Interviewer: The target is peptidyl-prolyl cis-trans isomerase C: MANKVKASHILVDKHSQAEKIHDQVTKHNFSNLAKNFSTCPSRKKGGNLGEFGRGQMVKEFDKVVFAMEVGEISKPVKTKFGYHIIMRTK

The starting nanobody, numbered sequentially along its chain, is: QVQLVESGGGLVQVGGSLRLSCVVSGSPEFAEYVGWYRQAPGKRREMVADIAEDGRTNYAGSVKGRFTISRDNAKKTSYLQMNNVKPEDTGVYYCRLEALRIYWGQGTQVTVSS

In silico complex, binder last:
């Protein structure tokens, strides 16, 4: 398992909204969908969260992203902040 | 860069009171929860209290009714009012900011003496 990963995410309030985004998201359009729809300030950077290690993100996010393969886009992930679509980029 | 600076720790007598402060600088992406954890010698760090942006609070059972968490969003400050302190409240108290990314302060020592 990698000690650090790099990831982007799109955060929305409702599960149904996350499902619609997940249905259309690709590696190519991820940044634009984040800029248009994400409620997280990282939307200004296309959802880019940069590099981080285990324990540096909330537990539910951490558990999913460190189990993802590079290039994978997750199904909606619930946290106390809403629903995330996560793309692991490194 | 987000930084958390605790203050207000020190020596307090059993049954006494102490108020801890945590000033958050920088602009985190989401400041959903601000909270306090503590660590006594030889023990794991444990949750004491947290408070959501909308004011919802949670407390550890061991401090409920004695401690009160509050936040002042204008000052970007969280407070932990510790009343009727007990020897088991001794430890290092850490401010924790839970946005998507988790931030910790450096800690402030609270020592309860009889």
């Amino acid at each position: 398992m990698a000690n650090k990963v790099k990831a982007s995410h799109i955060l929305v309030d409702k599960h149904s909204q996350a499902e619609k985004i997940h249905d259309q998201v690709t590696k190519h359009n991820f940044s634009n969908l984040a800029k248009n729809f994400s409620t997280c300030p990282s939307r200004k950077k296309g959802g880019n969260l940069g590099e981080f290690g285990r324990g540096q993100m909330v537990k539910e996010f951490d558990k999913v992203v460190f189990a993802m393969e590079v290039g994978e886009i997750s199904k909606p992930v619930k946290t106390k902040f809403g629903y995330h679509i996560i793309m692991r980029t490194k | 860069q987000v930084q958390l600076v605790e203050s207000g720790g020190g020596l307090v007598q059993v049954g006494g009171s102490l108020r801890l402060s945590c000033v958050v600088s920088g602009s985190p992406e989401f400041a959903e929860y601000v909270g306090w954890y503590r660590q006594a010698p030889g023990k794991r760090r444990e949750m004491v209290a947290d408070i959501a942006e909308d004011g919802r609070t949670n407390y550890a059972g061991s401090v409920k009714g004695r401690f009160t968490i509050s936040r002042d969003n204008a000052k970007k400050t969280s407070y932990l009012q510790m009343n009727n302190v007990k020897p088991e409240d001794t430890g290092v108290y850490y401010c924790r900011l839970e946005a998507l990314r988790i931030y910790w302060g450096q800690g402030t020592q609270v020592t309860v003496s009889s």

Designer: Every structure and binding outcome here comes from computation rather than experiment.

Interviewer: Does A99F/L100T in the binder's CDR3 improve recognition of the target?

Designer: No, predicted recognition worsens. Binder Leu100 rests against target Leu49, Met57 and Phe61, while Ala99 only grazes target Val58 and Phe81. The variant has no reliable pose, so I can only infer that threonine is too polar for that greasy site, or phenylalanine too bulky beside it.

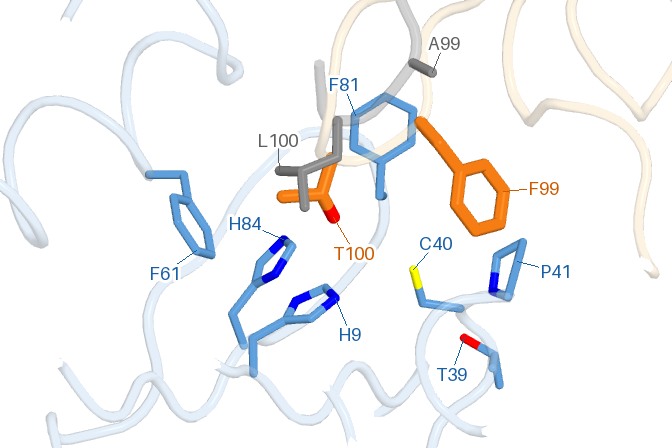
A99F/L100T near target His9, Phe61 and Phe81, with old side chains gray, new ones orange and target residues blue. In every panel, a dashed line is a polar contact in that particular model; the text counts only contacts that most of the models share.

Interviewer: Should I expect E29I/F30W in CDR1 to boost binding?

Designer: No, expect a decline. Binder Glu29 just brushes target Pro41, but Phe30 lies against target Leu11, Cys40 and Phe81. The new contacts are uncertain. Tryptophan may be too large for that space, though the isoleucine could also contribute.

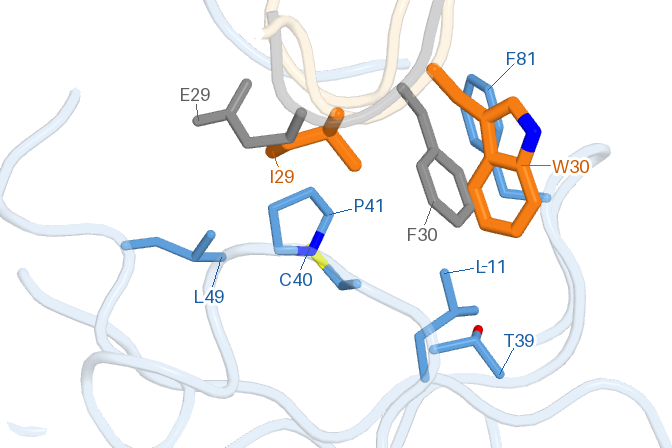
E29I/F30W near target Leu11, Cys40, Pro41 and Phe81.

Interviewer: With E32R/R101G, is binding tightened or loosened?

Designer: Greatly loosened, by the look of the prediction, and no clear pose emerges. Binder Glu32 touches target Phe81. Binder Arg101 lies along target Met57 and hydrogen-bonds to the target's Leu49 backbone. Glycine has no side chain to offer, and an arginine at 32 might be repelled by target Lys80.

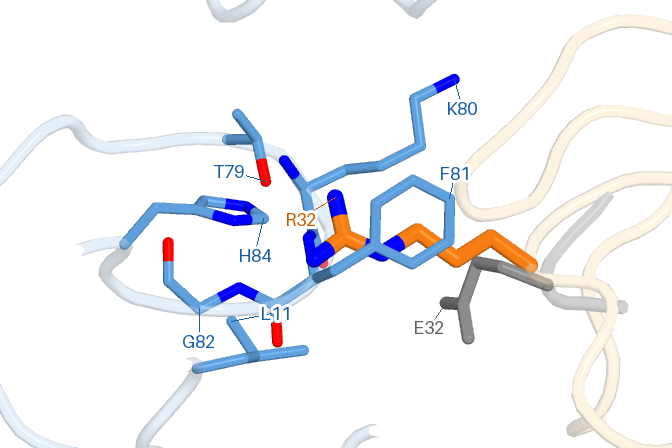
E32R, laid onto the earlier design's pose, near target Lys80 and Phe81.

Interviewer: If we introduce Y33F/E98T, should we expect the binder to improve?

Designer: No, expect a decline. Binder Tyr33 and Glu98 both contact target Lys80, the glutamate through a salt bridge. This variant can't be placed with confidence, but it removes both a hydroxyl and a negative charge, which may leave that lysine poorly partnered.

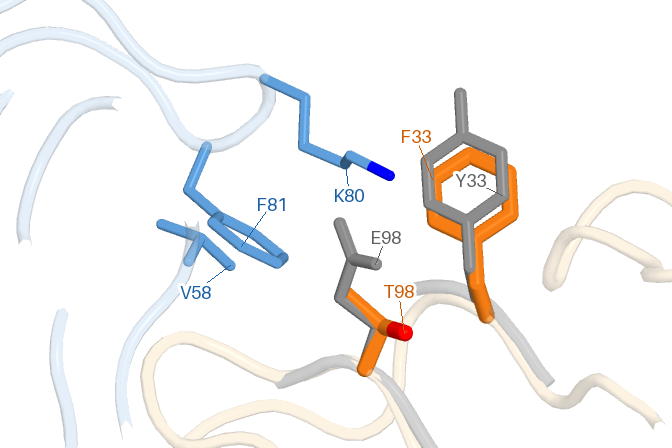
Y33F/E98T near target Val58, Lys80 and Phe81.

Interviewer: Does E29Y/E98I give better recognition?

Designer: No, modelled recognition worsens, with no dependable pose. Binder Glu29 has only its light touch on target Pro41 to lose. Isoleucine at 98 might suit target Val58, but cannot form a salt bridge with target Lys80. Threonine can't either, so I suspect the acid matters.

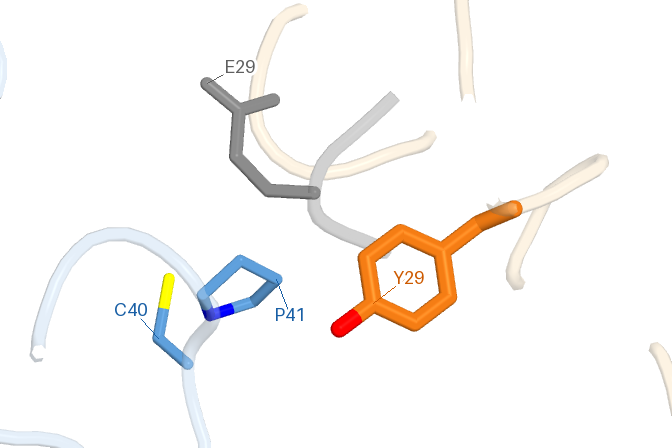
E29Y, laid onto the earlier design's pose, near target Cys40 and Pro41.

Interviewer: Should I expect a boost from L100K/I102Y?

Designer: No, expect a steep decline. Binder Leu100 and Ile102 both lean on target Met57, and their backbones hydrogen-bond with those of target Val58 and Gln56, respectively. The variant's placement is unresolved. Burying lysine's charge is probably costly, and tyrosine could disturb the backbone pairing.

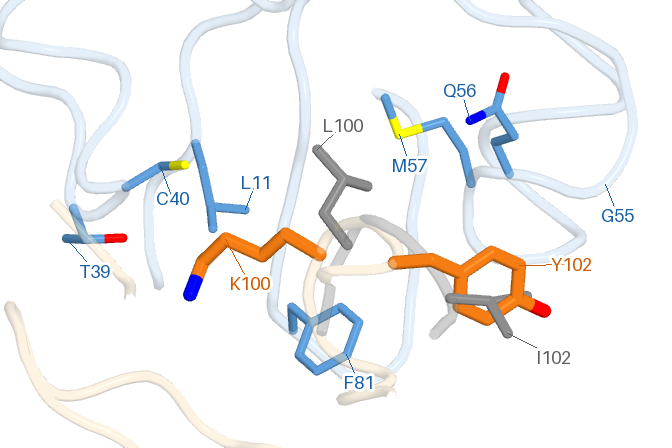
L100K/I102Y near target Gln56, Met57 and Phe81.

Interviewer: Does F30E/R56S tighten or loosen binding?

Designer: It loosens it, going by the model, which finds no convincing pose. Binder Arg56, in CDR2, has no lasting target contact. That makes position 30 the likelier cause, since glutamate is a poor match for target Leu11, Cys40 and Phe81.

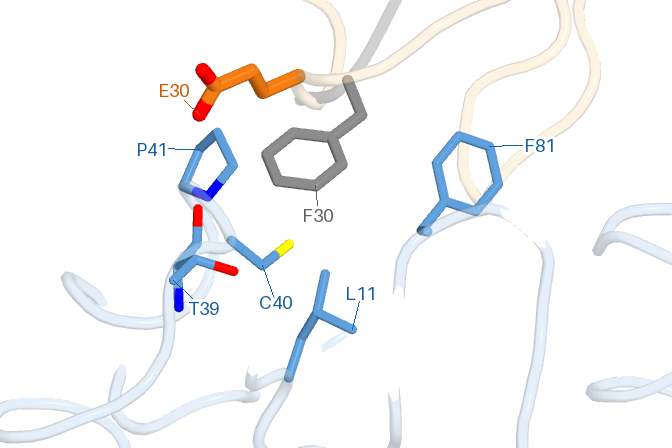
F30E near target Leu11, Cys40 and Phe81.

Interviewer: If we introduce E29D/A31K/E98D, should the binder improve?

Designer: Yes, improvement is expected, and this becomes the running best. Binder Ala31 had no steady contact, whereas Lys31 forms a salt bridge with target Asp13. Binder Asp98 keeps the contacts with target Val58 and Lys80, salt bridge included, and Asp29 still grazes target Pro41. Binder Tyr33 also gains target Phe81, and Arg101 bonds to the target's Glu51 backbone. The added charge pair plausibly helps, but the changes share the credit.

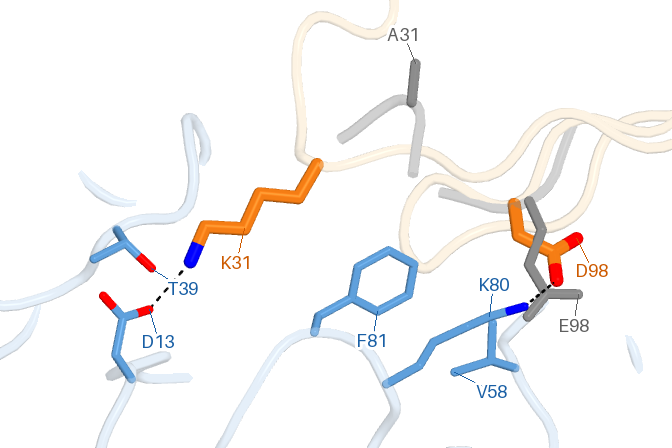
A31K/E98D near target Asp13, Val58 and Lys80.

Interviewer: From there, does D29E/R101D improve recognition?

Designer: No, predicted recognition worsens sharply, and the pose becomes uncertain. Position 29, barely in contact, simply returns to its starting residue. Binder Arg101 donates hydrogen bonds to the backbone of target Leu49 and Glu51. Aspartate's side chain cannot, and its charge may clash with that glutamate.

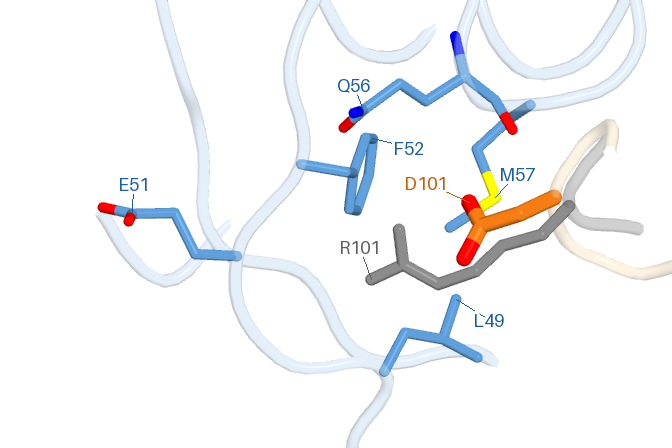
R101D, laid onto the earlier design's pose, near target Leu49, Glu51 and Met57.

Interviewer: Is Y33I/R101I likely to boost binding?

Designer: No, expect a large decline, with no trustworthy pose. Binder Tyr33 loses the ring that lay against target Lys80 and Phe81. Isoleucine at 101 might still meet target Met57, but lacks arginine's reach and hydrogen-bond donors, as glycine and aspartate do.

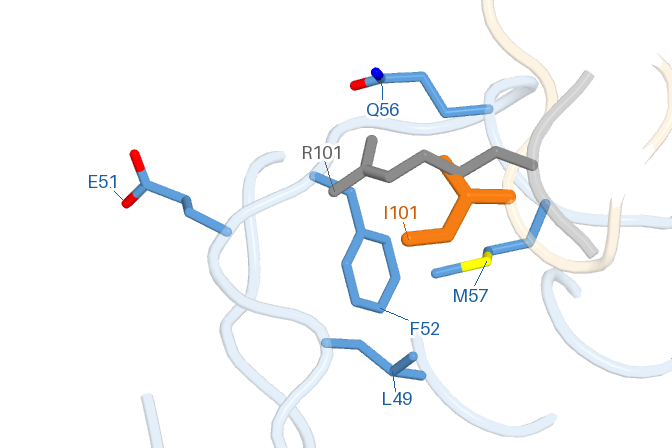
R101I near target Leu49, Glu51 and Met57.

Interviewer: With Y33L/L100Q, is the grip tighter or looser?

Designer: Much looser, as modelled, and the new contacts can't be read. Leucine at binder position 33 offers target Lys80 and Phe81 no flat ring. Glutamine at 100, like threonine and lysine, probably brings unwelcome polarity to target Leu49, Met57 and Phe61.

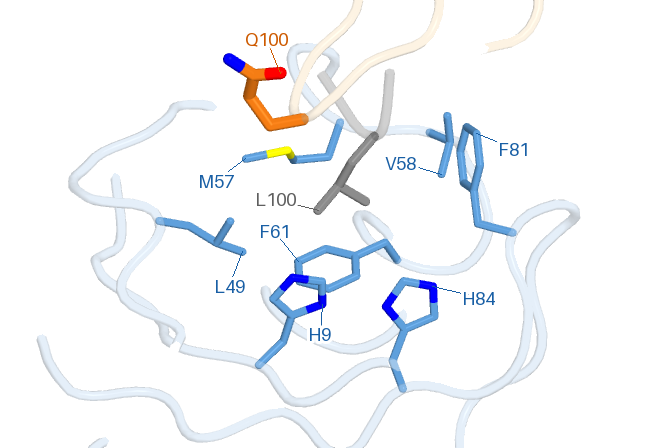
L100Q, laid onto the earlier design's pose, near target Leu49, Met57 and Phe61.

Interviewer: Should we expect the binder to improve with E32Y/Y33S?

Designer: No, expect a marked decline. Binder Ser33 hydrogen-bonds to target Lys80 but gives up tyrosine's packing there and on target Phe81. Binder Tyr32 loses glutamate's faint touch on Phe81, and Arg101 loses its bond to target Glu51. Apparently a small polar group cannot stand in for the ring.

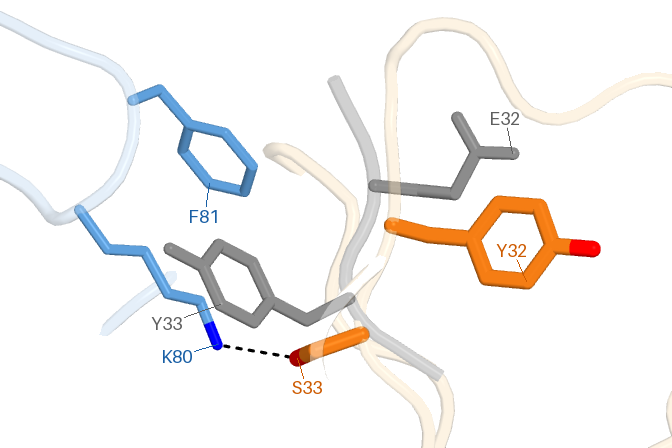
E32Y/Y33S near target Lys80 and Phe81.

Interviewer: Does F30M/E32N confer improved recognition?

Designer: Yes, predicted recognition improves greatly, making this the running best. Binder Met30 keeps target Pro41 and Phe81 while releasing Leu11 and Cys40, and Asn32 grazes Phe81 as glutamate did. Binder Lys31 now hydrogen-bonds to the target's Lys80 backbone, and Leu100 reaches target His9, though Arg101 loses its bond to target Glu51. Flexible methionine may let the loop settle better, but shedding the charge at 32 could matter too.

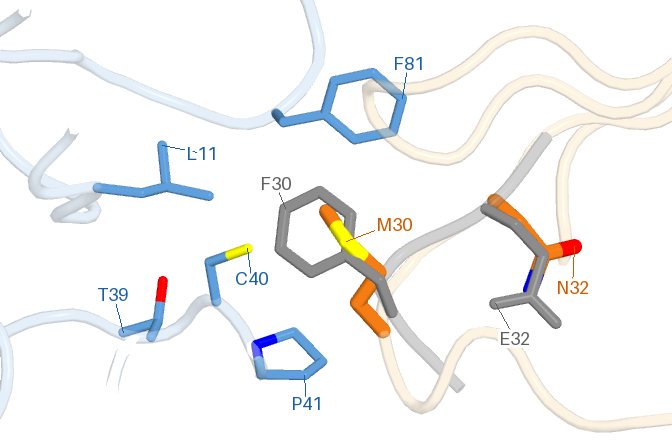
F30M/E32N near target Leu11, Cys40, Pro41 and Phe81.

Interviewer: Should I expect K31A/Y33D to boost binding from there?

Designer: No, expect a big drop. In the running best, binder Lys31 and Tyr33 both bond to the target's Lys80 backbone and press on target Phe81. Ala31 merely brushes Phe81, and Asp33 has only a salt bridge with Lys80. Binder Asp29 and Met30 also slip off target Pro41. The new charge pair seems too little compensation.

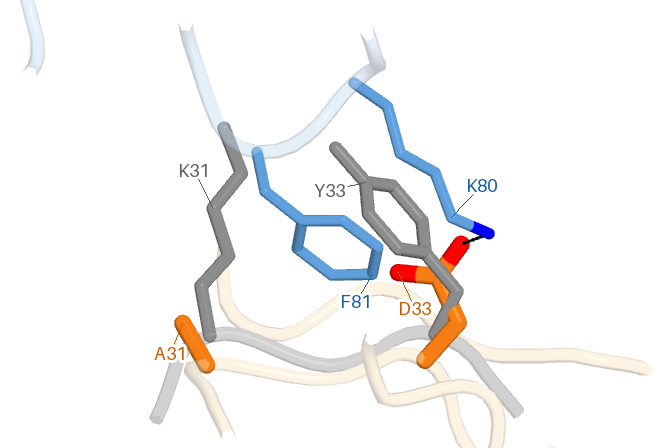
K31A/Y33D near target Lys80 and Phe81.

Interviewer: With M30I/K31G/D98E, is binding tightened or loosened?

Designer: Considerably loosened, the prediction suggests. Binder Ile30 trades target Pro41 for Leu11 and Cys40, while Glu98 keeps aspartate's contacts. Binder Gly31 loses the bond to the target's Lys80 backbone, and Tyr33 loses its own, along with its hold on target Phe81. I infer that CDR1 residues support one another's placement.

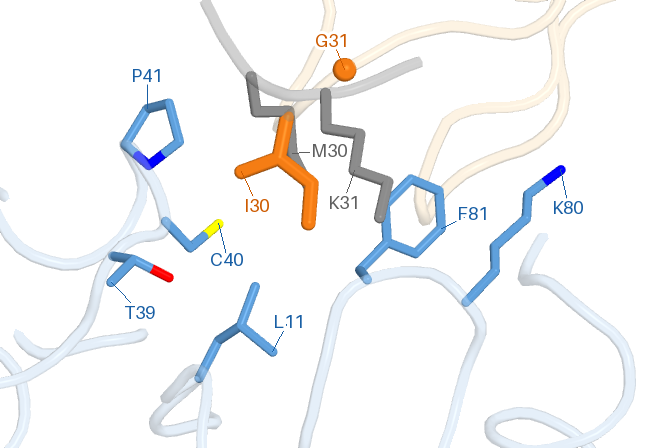
M30I/K31G near target Cys40, Pro41, Lys80 and Phe81.

Interviewer: If we introduce M30I/Y33D/D98E, should we expect improvement?

Designer: No, expect a substantial decline. Binder Asp33 and Glu98 both form salt bridges with target Lys80, but tyrosine's packing and backbone bond are gone. Binder Ile30 swaps target Pro41 for Cys40, Leu100 leaves target His9, and Lys31, though unchanged, loses its backbone bond. More acid around Lys80 doesn't appear to replace a close fit.

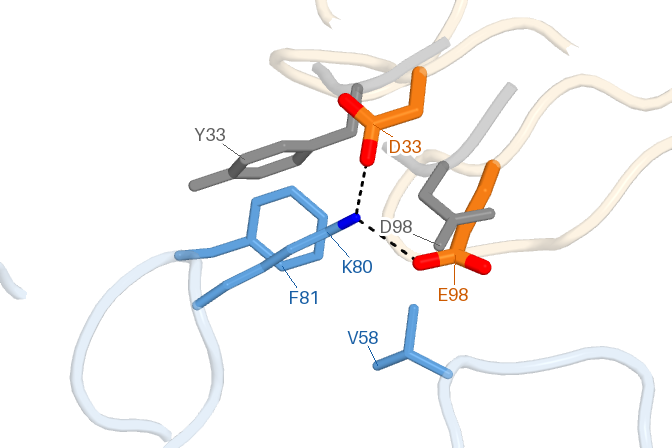
Y33D/D98E near target Val58, Lys80 and Phe81.

Interviewer: Is the target recognized better with K31Y/Y33F?

Designer: No, computed recognition is much worse. Binder Phe33 still sits against target Lys80 and Phe81 but, lacking a hydroxyl, makes no bond to the Lys80 backbone. Binder Tyr31 keeps none of lysine's contacts. A ring at 33 seems insufficient once both hydrogen bonds go, though I can't separate the losses.

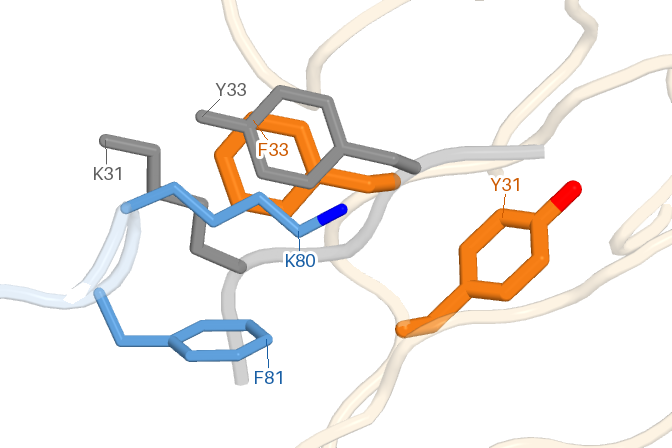
K31Y/Y33F near target Lys80 and Phe81.

Interviewer: Should I expect V34I/L100V to boost binding?

Designer: Yes, a boost is predicted, and this becomes the running best. Binder Val100 keeps target His9, Phe61 and the backbone bond with Val58, while exchanging Leu49 and Met57 for Phe81 and His84. Valine is shaped like threonine but wholly nonpolar, which may suit those rings. Neither valine nor isoleucine at binder position 34 steadily touches the target, so any contribution there is probably indirect.

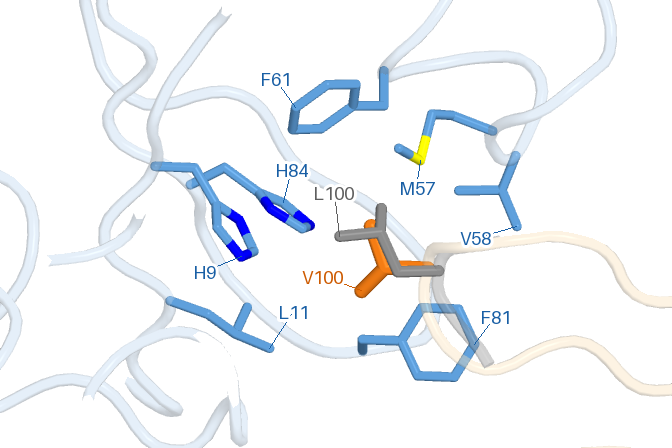
L100V near target His9, Phe61, Phe81 and His84.

Interviewer: Does Y33G/D98T tighten or loosen binding?

Designer: It loosens it greatly, by the look of the model. Binder Gly33 has no lasting contact, and Thr98 loses the salt bridge, only skimming target Val58, Lys80 and Phe81. Binder Lys31 also loses its backbone bond, and Ile102 leaves target Val58. Stripping partners from Lys80 probably unsettles both loops.

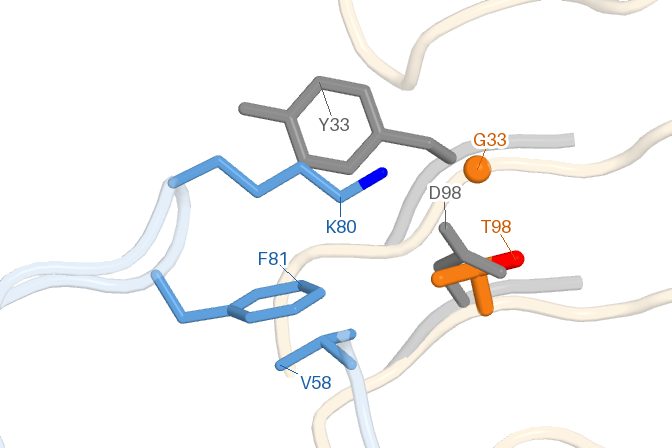
Y33G/D98T near target Val58, Lys80 and Phe81.

Interviewer: Which design comes out best overall?

Designer: The one carrying E29D/F30M/A31K/E32N/V34I/E98D/L100V. It is predicted to bind far better than the start, with a confidently modelled interface: QVQLVESGGGLVQVGGSLRLSCVVSGSPDMKNYIGWYRQAPGKRREMVADIAEDGRTNYAGSVKGRFTISRDNAKKTSYLQMNNVKPEDTGVYYCRLDAVRIYWGQGTQVTVSS

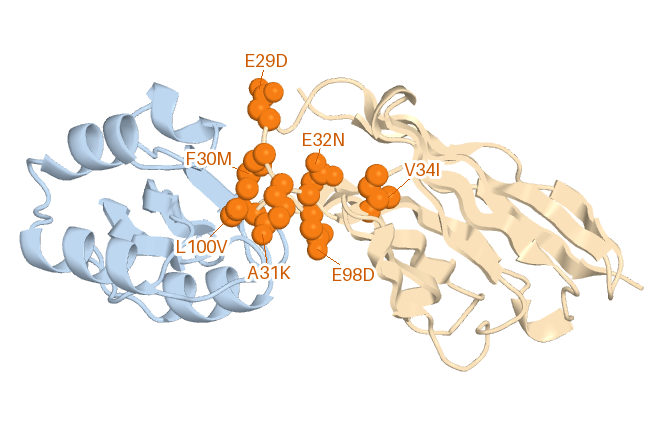
The whole final complex, with the target pale blue, the binder pale orange and side chains that differ from the start as orange spheres.

Interviewer: So what does this target want from a binder?

Designer: The predictions favor close attention to target Lys80 and Phe81. In the binder, Lys31 and Tyr33 bond to the Lys80 backbone and lie against Phe81, while an acid at 98, here aspartate, pairs with the lysine's charge. A flexible, nonpolar Met30 covers target Cys40, Pro41 and Phe81, with Asp29 beside Pro41.

Further along CDR3, they favor a compact nonpolar residue at 100, among target His9, Phe61, Phe81 and His84. Binder Arg101 supplies a long hydrogen-bond donor for the target's Leu49 backbone, and the backbones of Val100 and Ile102 pair with target Val58 and Gln56.

They disfavor polar side chains at 100, tryptophan or glutamate at 30, losing the acid at 98, and replacing Lys31, Tyr33 or Arg101. Since every round combines changes, each of these preferences remains an inference.